Scientist: The starting design is a 78-residue minibinder: MSKKEKFEKAVEILMEEAKKALKEEKGLDDEDVKELEPIVEKYKKKVLSSDLPFPASPFKVGADLLEEFEKKLKELKQ

Its target is an adipocyte-like fatty acid-binding protein from Haliotis: MAESQSNADIIKEIRTKFVGKWKMVESNNFEAFLKEMDAPFLARKMVSTMKPDCEISIIDDQVRIYMSAMVKSQEFLFRFGETFDQDMPHGKAKLHPTFVDGKIVFDVDPVDSKHKKHKMIREIKDGKLILTLEAGNTVATRIFERA

The two are predicted to dock like this:
């Protein structure tokens, strides 16, 4: 029994626990997270009340996380352990995805150093998908149920 | 109602709530809010016409308008 998982074991766990369609049912402290990230007032108000749905799938050997709200969407497509480029709210960032203790963890490192780093953590708890957003001392959660 | 129409209606509601928040969170009176409304309306229109993917669109679209808004807000708060 290895203390770290092989990629195949990780993909099996993702397929079993995470894959599917998820509908947001709760959002806590998200506006405070956006404020900690220095989001301008109007942009912060626009984004903070949106409740995107989430679809998680596997394409070949990559994990896909698709967030959609109304007519606009965002897609994360990645392999664990491989840093990838992403267009984030404040600009381009490098995301480093890891799978740790059953959790999908993104360490987000903005290309423009004046923008703050943050962490996105996804886990399954009591049959719900929990997205945790961490920046400085601010923690926000967004909770999804299977659709 | 189409996805586009639902999005437009949602944006209208969010911008009206933002105007209420100016009074509740920033302590502005009705006259102060009226001074900011033209910027809010321009920003709303830019967001609605944007092709940028969510969630980048509200932050990147109209960056000059967001800066103008923040400057005006600071002036109104004295």
């Amino acid at each position: 029994m290895a203390e770290s998982q092989s990629n195949a074991d990780i993909i099996k766990e993702i397929r079993t626990k995470f894959v599917g369609k998820w509908k947001m049912v709760e959002s806590n402290n998200f506006e405070a997270f956006l404020k900690e990230m220095d989001a301008p007032f109007l942009a912060r108000k626009m984004v903070s009340t949106m409740k995107p749905d989430c679809e998680i799938s596997i394409i070949d050997d990559q994990v896909r996380i698709y967030m959609s709200a109304m007519v606009k969407s965002q897609e994360f497509l990645f392999r664990f352990g491989e840093t990838f480029d992403q267009d984030m709210p404040h600009g381009k960032a490098k995301l480093h995805p890891t799978f740790v203790d059953g959790k999908i963890v993104f360490d987000v490192d903005p290309v423009d150093s004046k923008h703050k780093k943050h962490k996105m953590i996804r886990e399954i708890k009591d049959g719900k998908l929990i997205l945790t957003l961490e920046a400085g001392n601010t923690v926000a959660t967004r909770i999804f149920e299977r659709a | 109602m189409s996805k586009k129409e639902k999005f437009e209606k949602a944006v209208e509601i969010l911008m009206e709530e933002a105007k209420k928040a100016l009074k509740e969170e920033k302590g502005l009176d009705d006259e102060d809010v009226k001074e900011l409304e033209p910027i809010v309306e321009k920003y709303k229109k830019k967001v609605l016409s944007s092709d940028l993917p969510f969630p980048a669109s509200p932050f990147k679209v109209g960056a000059d308008l967001l800066e103008e808004f923040e400057k005006k807000l600071k002036e109104l708060k004295q």

How do they fit together?

Colleague: All structures and binding effects here are computed, not measured. The binder's three helices meet a greasy helical stretch of the target, including Phe41, Leu42 and Met46. Binder helix 1 also reaches target Met70, while the binder's loop residue Phe54 makes a backbone hydrogen bond with target strand residue Ser73.

Scientist: In helix 3, binder Lys60 forms a salt bridge with target Asp87. What does K60L do?

Colleague: Predicted affinity increases greatly, making this variant the incumbent. Leucine rests against target His90 and Gly91. Covering that loop with a nonpolar side chain is probably worth more than a salt bridge competing with water.

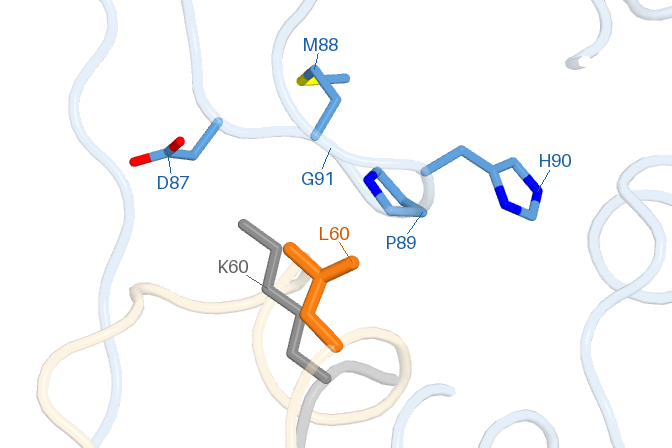
K60L near target Asp87, His90 and Gly91, with the old side chain gray, the new one orange and target residues blue. Throughout, dashed lines are the polar contacts of just the one model drawn; some don't hold up in repeat predictions, and the text doesn't count them.

Scientist: Next door, binder Pro58 touches target Ala43, Met46 and Val47, and binder Phe59 touches Ala39, Ala43, Val47 and Pro89. What about P58A/F59W?

Colleague: It comes out behind in the prediction. Alanine keeps only Met46, and tryptophan reaches toward target Met37 and His90. Neither touches Ala43 or Val47, which may be the cost, though either mutation could be responsible.

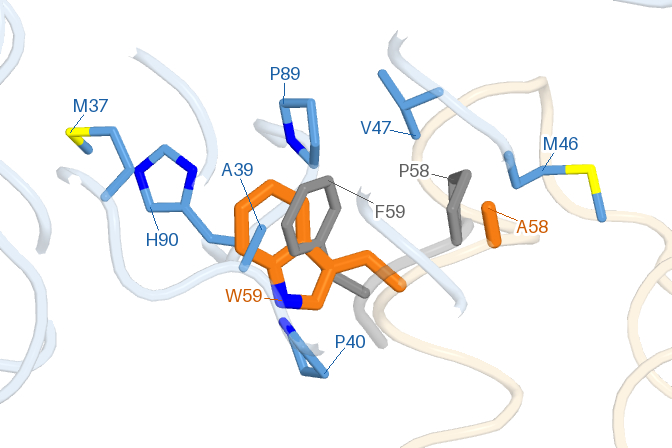
P58A/F59W beside target Met37, Met46, Val47 and Pro89.

Scientist: E17D/L66V shortens two binder residues: Glu17 in helix 1, against target Thr49, and Leu66 in helix 3, against target Leu42.

Colleague: The predicted effect is strongly negative. Aspartate finds no lasting partner, and valine meets target Pro40 instead of Leu42. Lost reach at either position could explain it.

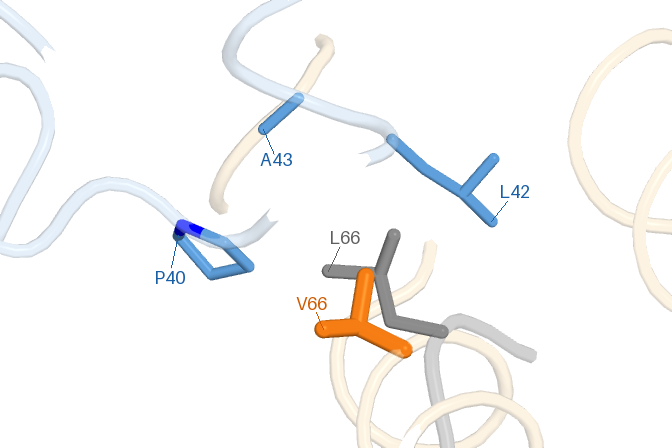
L66V with target Pro40, Leu42 and Ala43.

Scientist: What does P58F do to the binder proline lying on target Ala43, Met46 and Val47?

Colleague: It is predicted to impair binding. The ring trades Ala43 for target Met50, while binder helix 1 loses some contacts, including one with target Thr49. The bulk may shift how the binder sits.

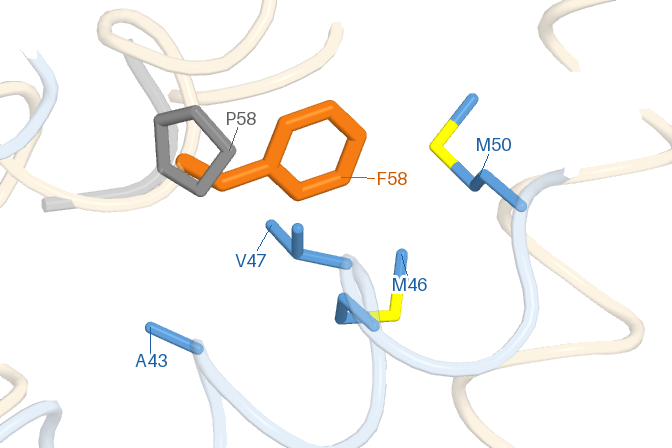
P58F among target Ala43, Met46, Val47 and Met50.

Scientist: In the incumbent's first helix, Phe7 only grazes target Val71. How does F7Y fare?

Colleague: Predicted affinity decreases. Tyrosine contacts target Met70, Val71 and Lys72, but binder Ile13 and Leu14 leave Met70. A local gain seems to cost packing further along the helix.

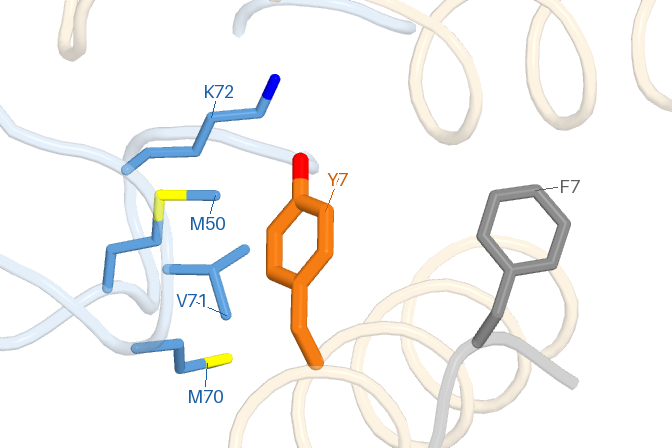
F7Y near target Met70, Val71 and Lys72, with the old binder overlaid on the new pose.

Scientist: And L66D, at the binder leucine that touches target Leu42?

Colleague: That falls far behind in the prediction. Like valine, aspartate meets target Pro40 and misses Leu42. A short, charged side chain is probably a poor cover for this greasy surface.

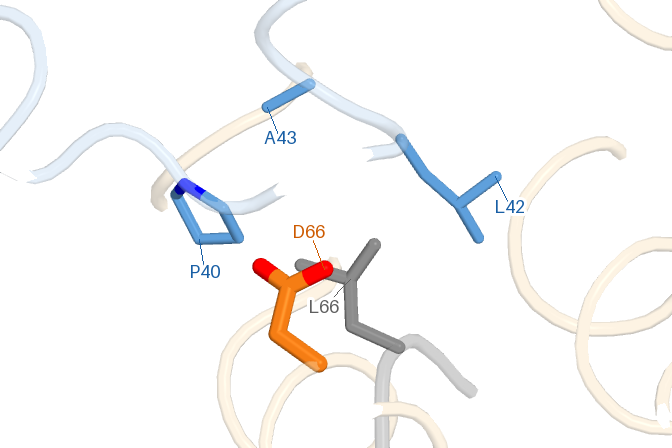
L66D beside target Pro40, Leu42 and Ala43.

Scientist: Binder Glu25, in helix 1, touches target Phe41 and pairs with target Lys45, but sits near the like-charged target Glu31. What happens with E25Y?

Colleague: Predicted affinity decreases sharply. Tyrosine keeps Phe41 but loses the salt bridge, and binder Lys26 comes off Phe41. Those losses apparently outweigh any relief from repulsion.

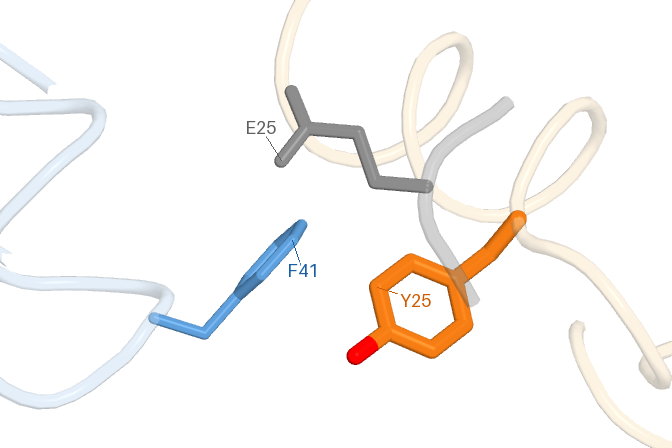
E25Y at target Phe41, with the old binder overlaid on the new pose.

Scientist: A10G/L60D changes binder Ala10, on target Met70, and binder Leu60, on target His90 and Gly91.

Colleague: It is predicted to impair binding severely. Glycine hardly reaches Met70, and aspartate holds no contact. Glycine may loosen helix 1, and target Asp87 may repel the aspartate, but their shares can't be separated.

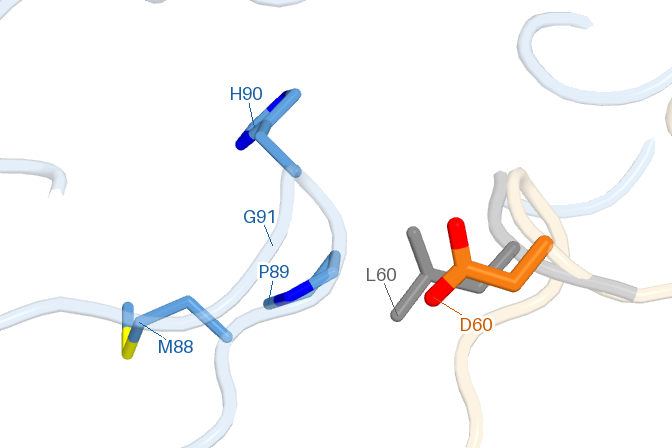
L60D near target Pro89, His90 and Gly91.

Scientist: In the binder's loop, Ser50 and Leu52 both hydrogen-bond to target Lys72. What about S50T/L52Q?

Colleague: The predicted effect is negative. Both residues lose those bonds, and glutamine merely brushes Lys72. Either side chain might disturb the loop shape that positions the backbone.

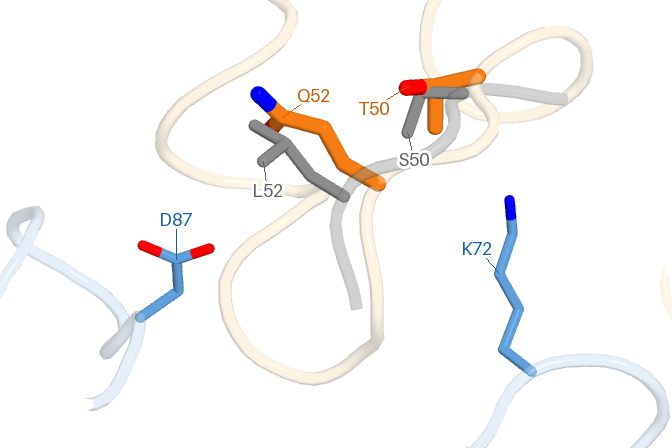
S50T/L52Q near target Lys72 and Asp87.

Scientist: Binder Ala21 lies against target Lys45, and binder Glu70 skims target Phe41. How does the bulkier A21L/E70Y do?

Colleague: It comes out far behind in the prediction. The modelled placement is too uncertain to read contacts from, so crowding is only a guess.

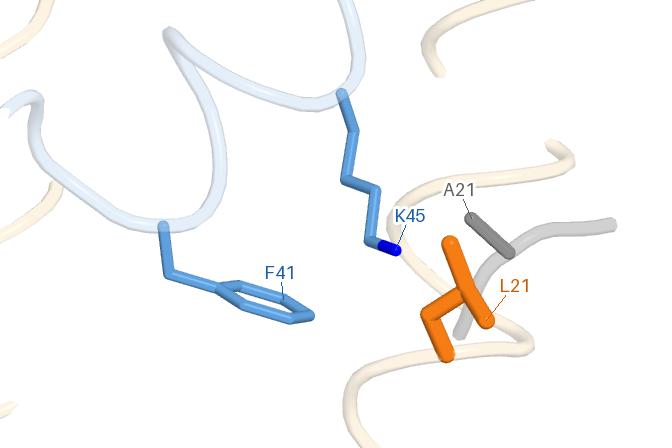
A21L with target Phe41 and Lys45.

Scientist: Y43A/F69N replaces two binder aromatics: Tyr43 in helix 2, on target Leu42, and Phe69 in helix 3, on Phe41 and Leu42.

Colleague: The predicted effect is large and negative, again without a reliable binding position. Removing both rings plausibly uncovers Leu42, though it could also weaken the binder's own fold.

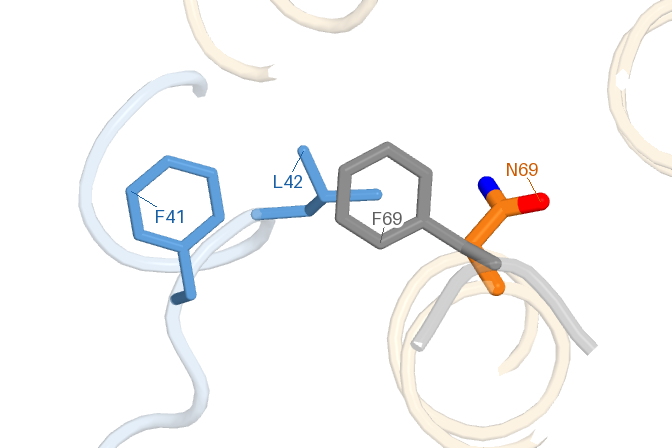
F69N beside target Phe41 and Leu42.

Scientist: Binder Glu16 has no regular target partner, while binder Lys44, in helix 2, touches target Met46. What does E16K/K44I give?

Colleague: Predicted affinity increases, and this becomes the incumbent. Lys16 also stays clear of the target, and Ile44 touches Met46 only lightly. The contacts don't explain the gain or show which mutation supplies it.

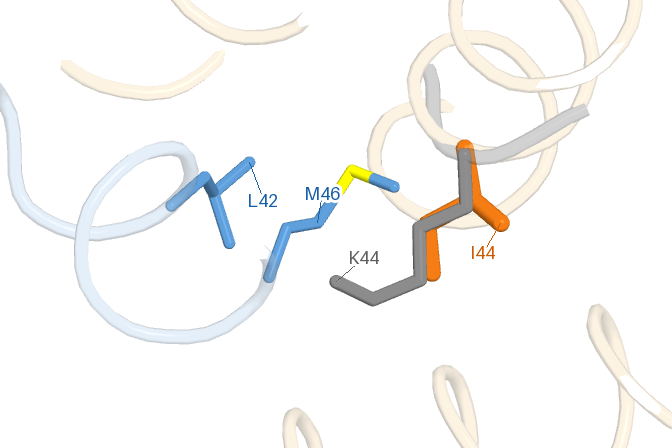
K44I near target Leu42 and Met46.

Scientist: What about P58F/K77M on this background? Binder Pro58 still touches target Ala43, Met46 and Val47, while Lys77, near the binder's end, has no steady partner.

Colleague: It comes out ahead in the prediction and takes over as incumbent. Phe58 covers target Met46, Val47 and Met50, binder Ser50 gains a hydrogen bond to target Lys72, and Met77 stays off the interface. Since P58F alone fared worse earlier, the difference may lie in K77M, the E16K/K44I background or their combination with the ring.

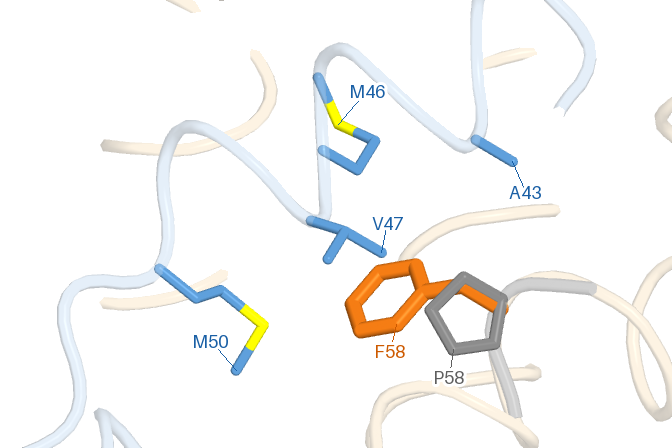
P58F with target Met46, Val47 and Met50.

Scientist: Binder Lys26, at the end of helix 1, leans on target Phe41. And K26P?

Colleague: It is predicted to impair binding greatly. Proline loses Phe41 and, lacking a backbone amide hydrogen, probably distorts the helix end too.

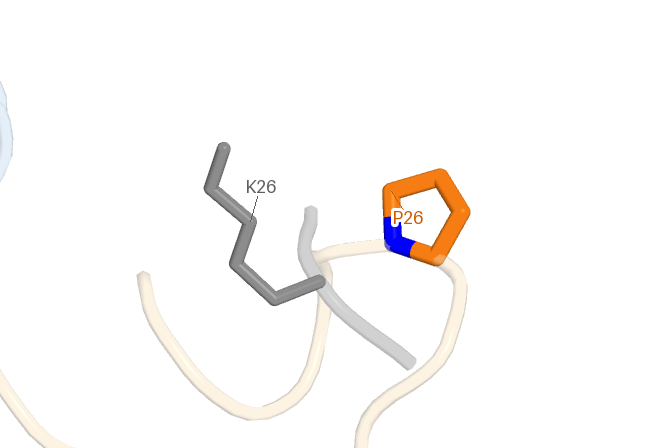
K26P, with the old binder overlaid on the new pose and no target residue close enough to draw.

Scientist: F58Y adds a hydroxyl to the binder ring on target Met46, Val47 and Met50.

Colleague: Predicted affinity is essentially unchanged, so the incumbent stays. Tyrosine touches the same residues, suggesting that the hydroxyl is tolerated but adds little.

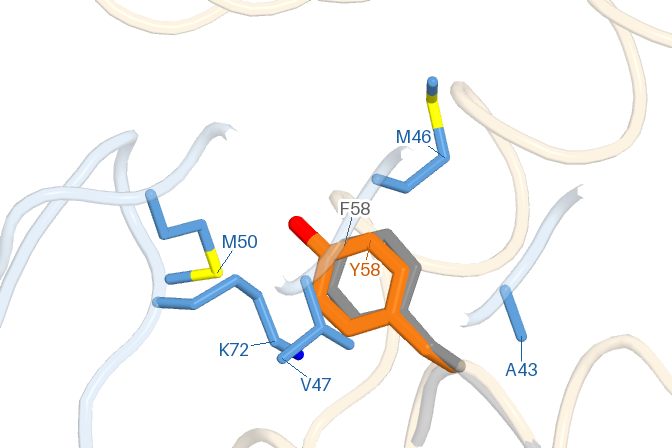
F58Y among target Met46, Val47 and Met50.

Scientist: Binder Leu14 contacts target Met46, Thr49 and Met70, and binder Phe69 contacts target Phe41 and Leu42. How does L14I/F69W compare?

Colleague: Predicted affinity decreases steeply. Isoleucine loses Thr49. Tryptophan keeps its partners, but nearby binder Leu66 loses target Ala43. Either the altered branching or the larger ring could spoil the fit.

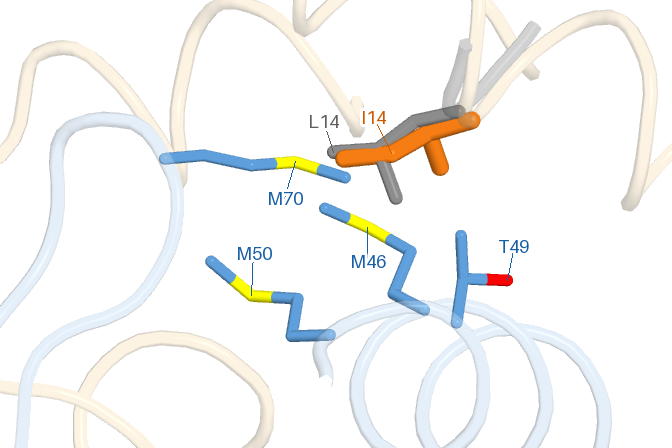
L14I beside target Met46, Thr49 and Met70.

Scientist: Which design is best overall?

Colleague: The one carrying E16K/K44I/P58F/K60L/K77M, which has a confidently modelled interface and comes out far ahead of the start in the prediction: MSKKEKFEKAVEILMKEAKKALKEEKGLDDEDVKELEPIVEKYIKKVLSSDLPFPASFFLVGADLLEEFEKKLKELMQ

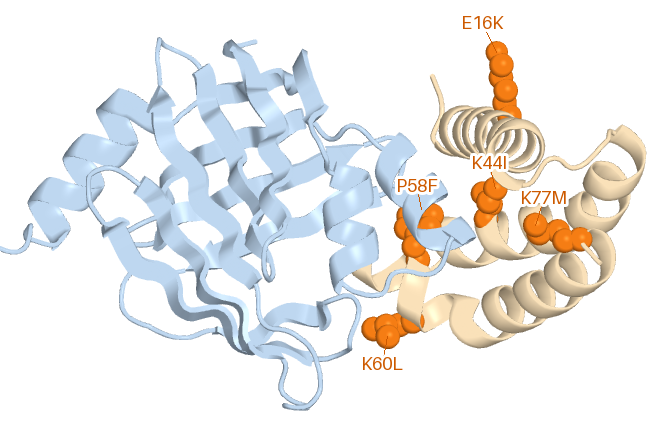
The final complex, with the target pale blue, the binder pale orange and side chains that differ from the start as orange spheres.

Scientist: So what does this target want from a binder?

Colleague: The predictions favor nonpolar cover for its helical patch: binder Tyr43, Leu66 and Phe69 around target Leu42, binder Leu14 spanning target Met46 and Met70, and binder Phe59 between target Ala43 and Pro89. Binder position 58 accepts phenylalanine or tyrosine in the final background. The clearest single gain is leucine at binder position 60, against the target's Gly91 loop.

They also favor keeping binder Glu25 paired with target Lys45, binder Lys26 on target Phe41, and the binder loop hydrogen-bonded to target Lys72 and Ser73. They disfavor aspartate at binder position 66, proline at 26 and tyrosine at 7 or 25. Paired mutations suggest, less firmly, avoiding an acid at 60 and shrinking the side chains around target Leu42.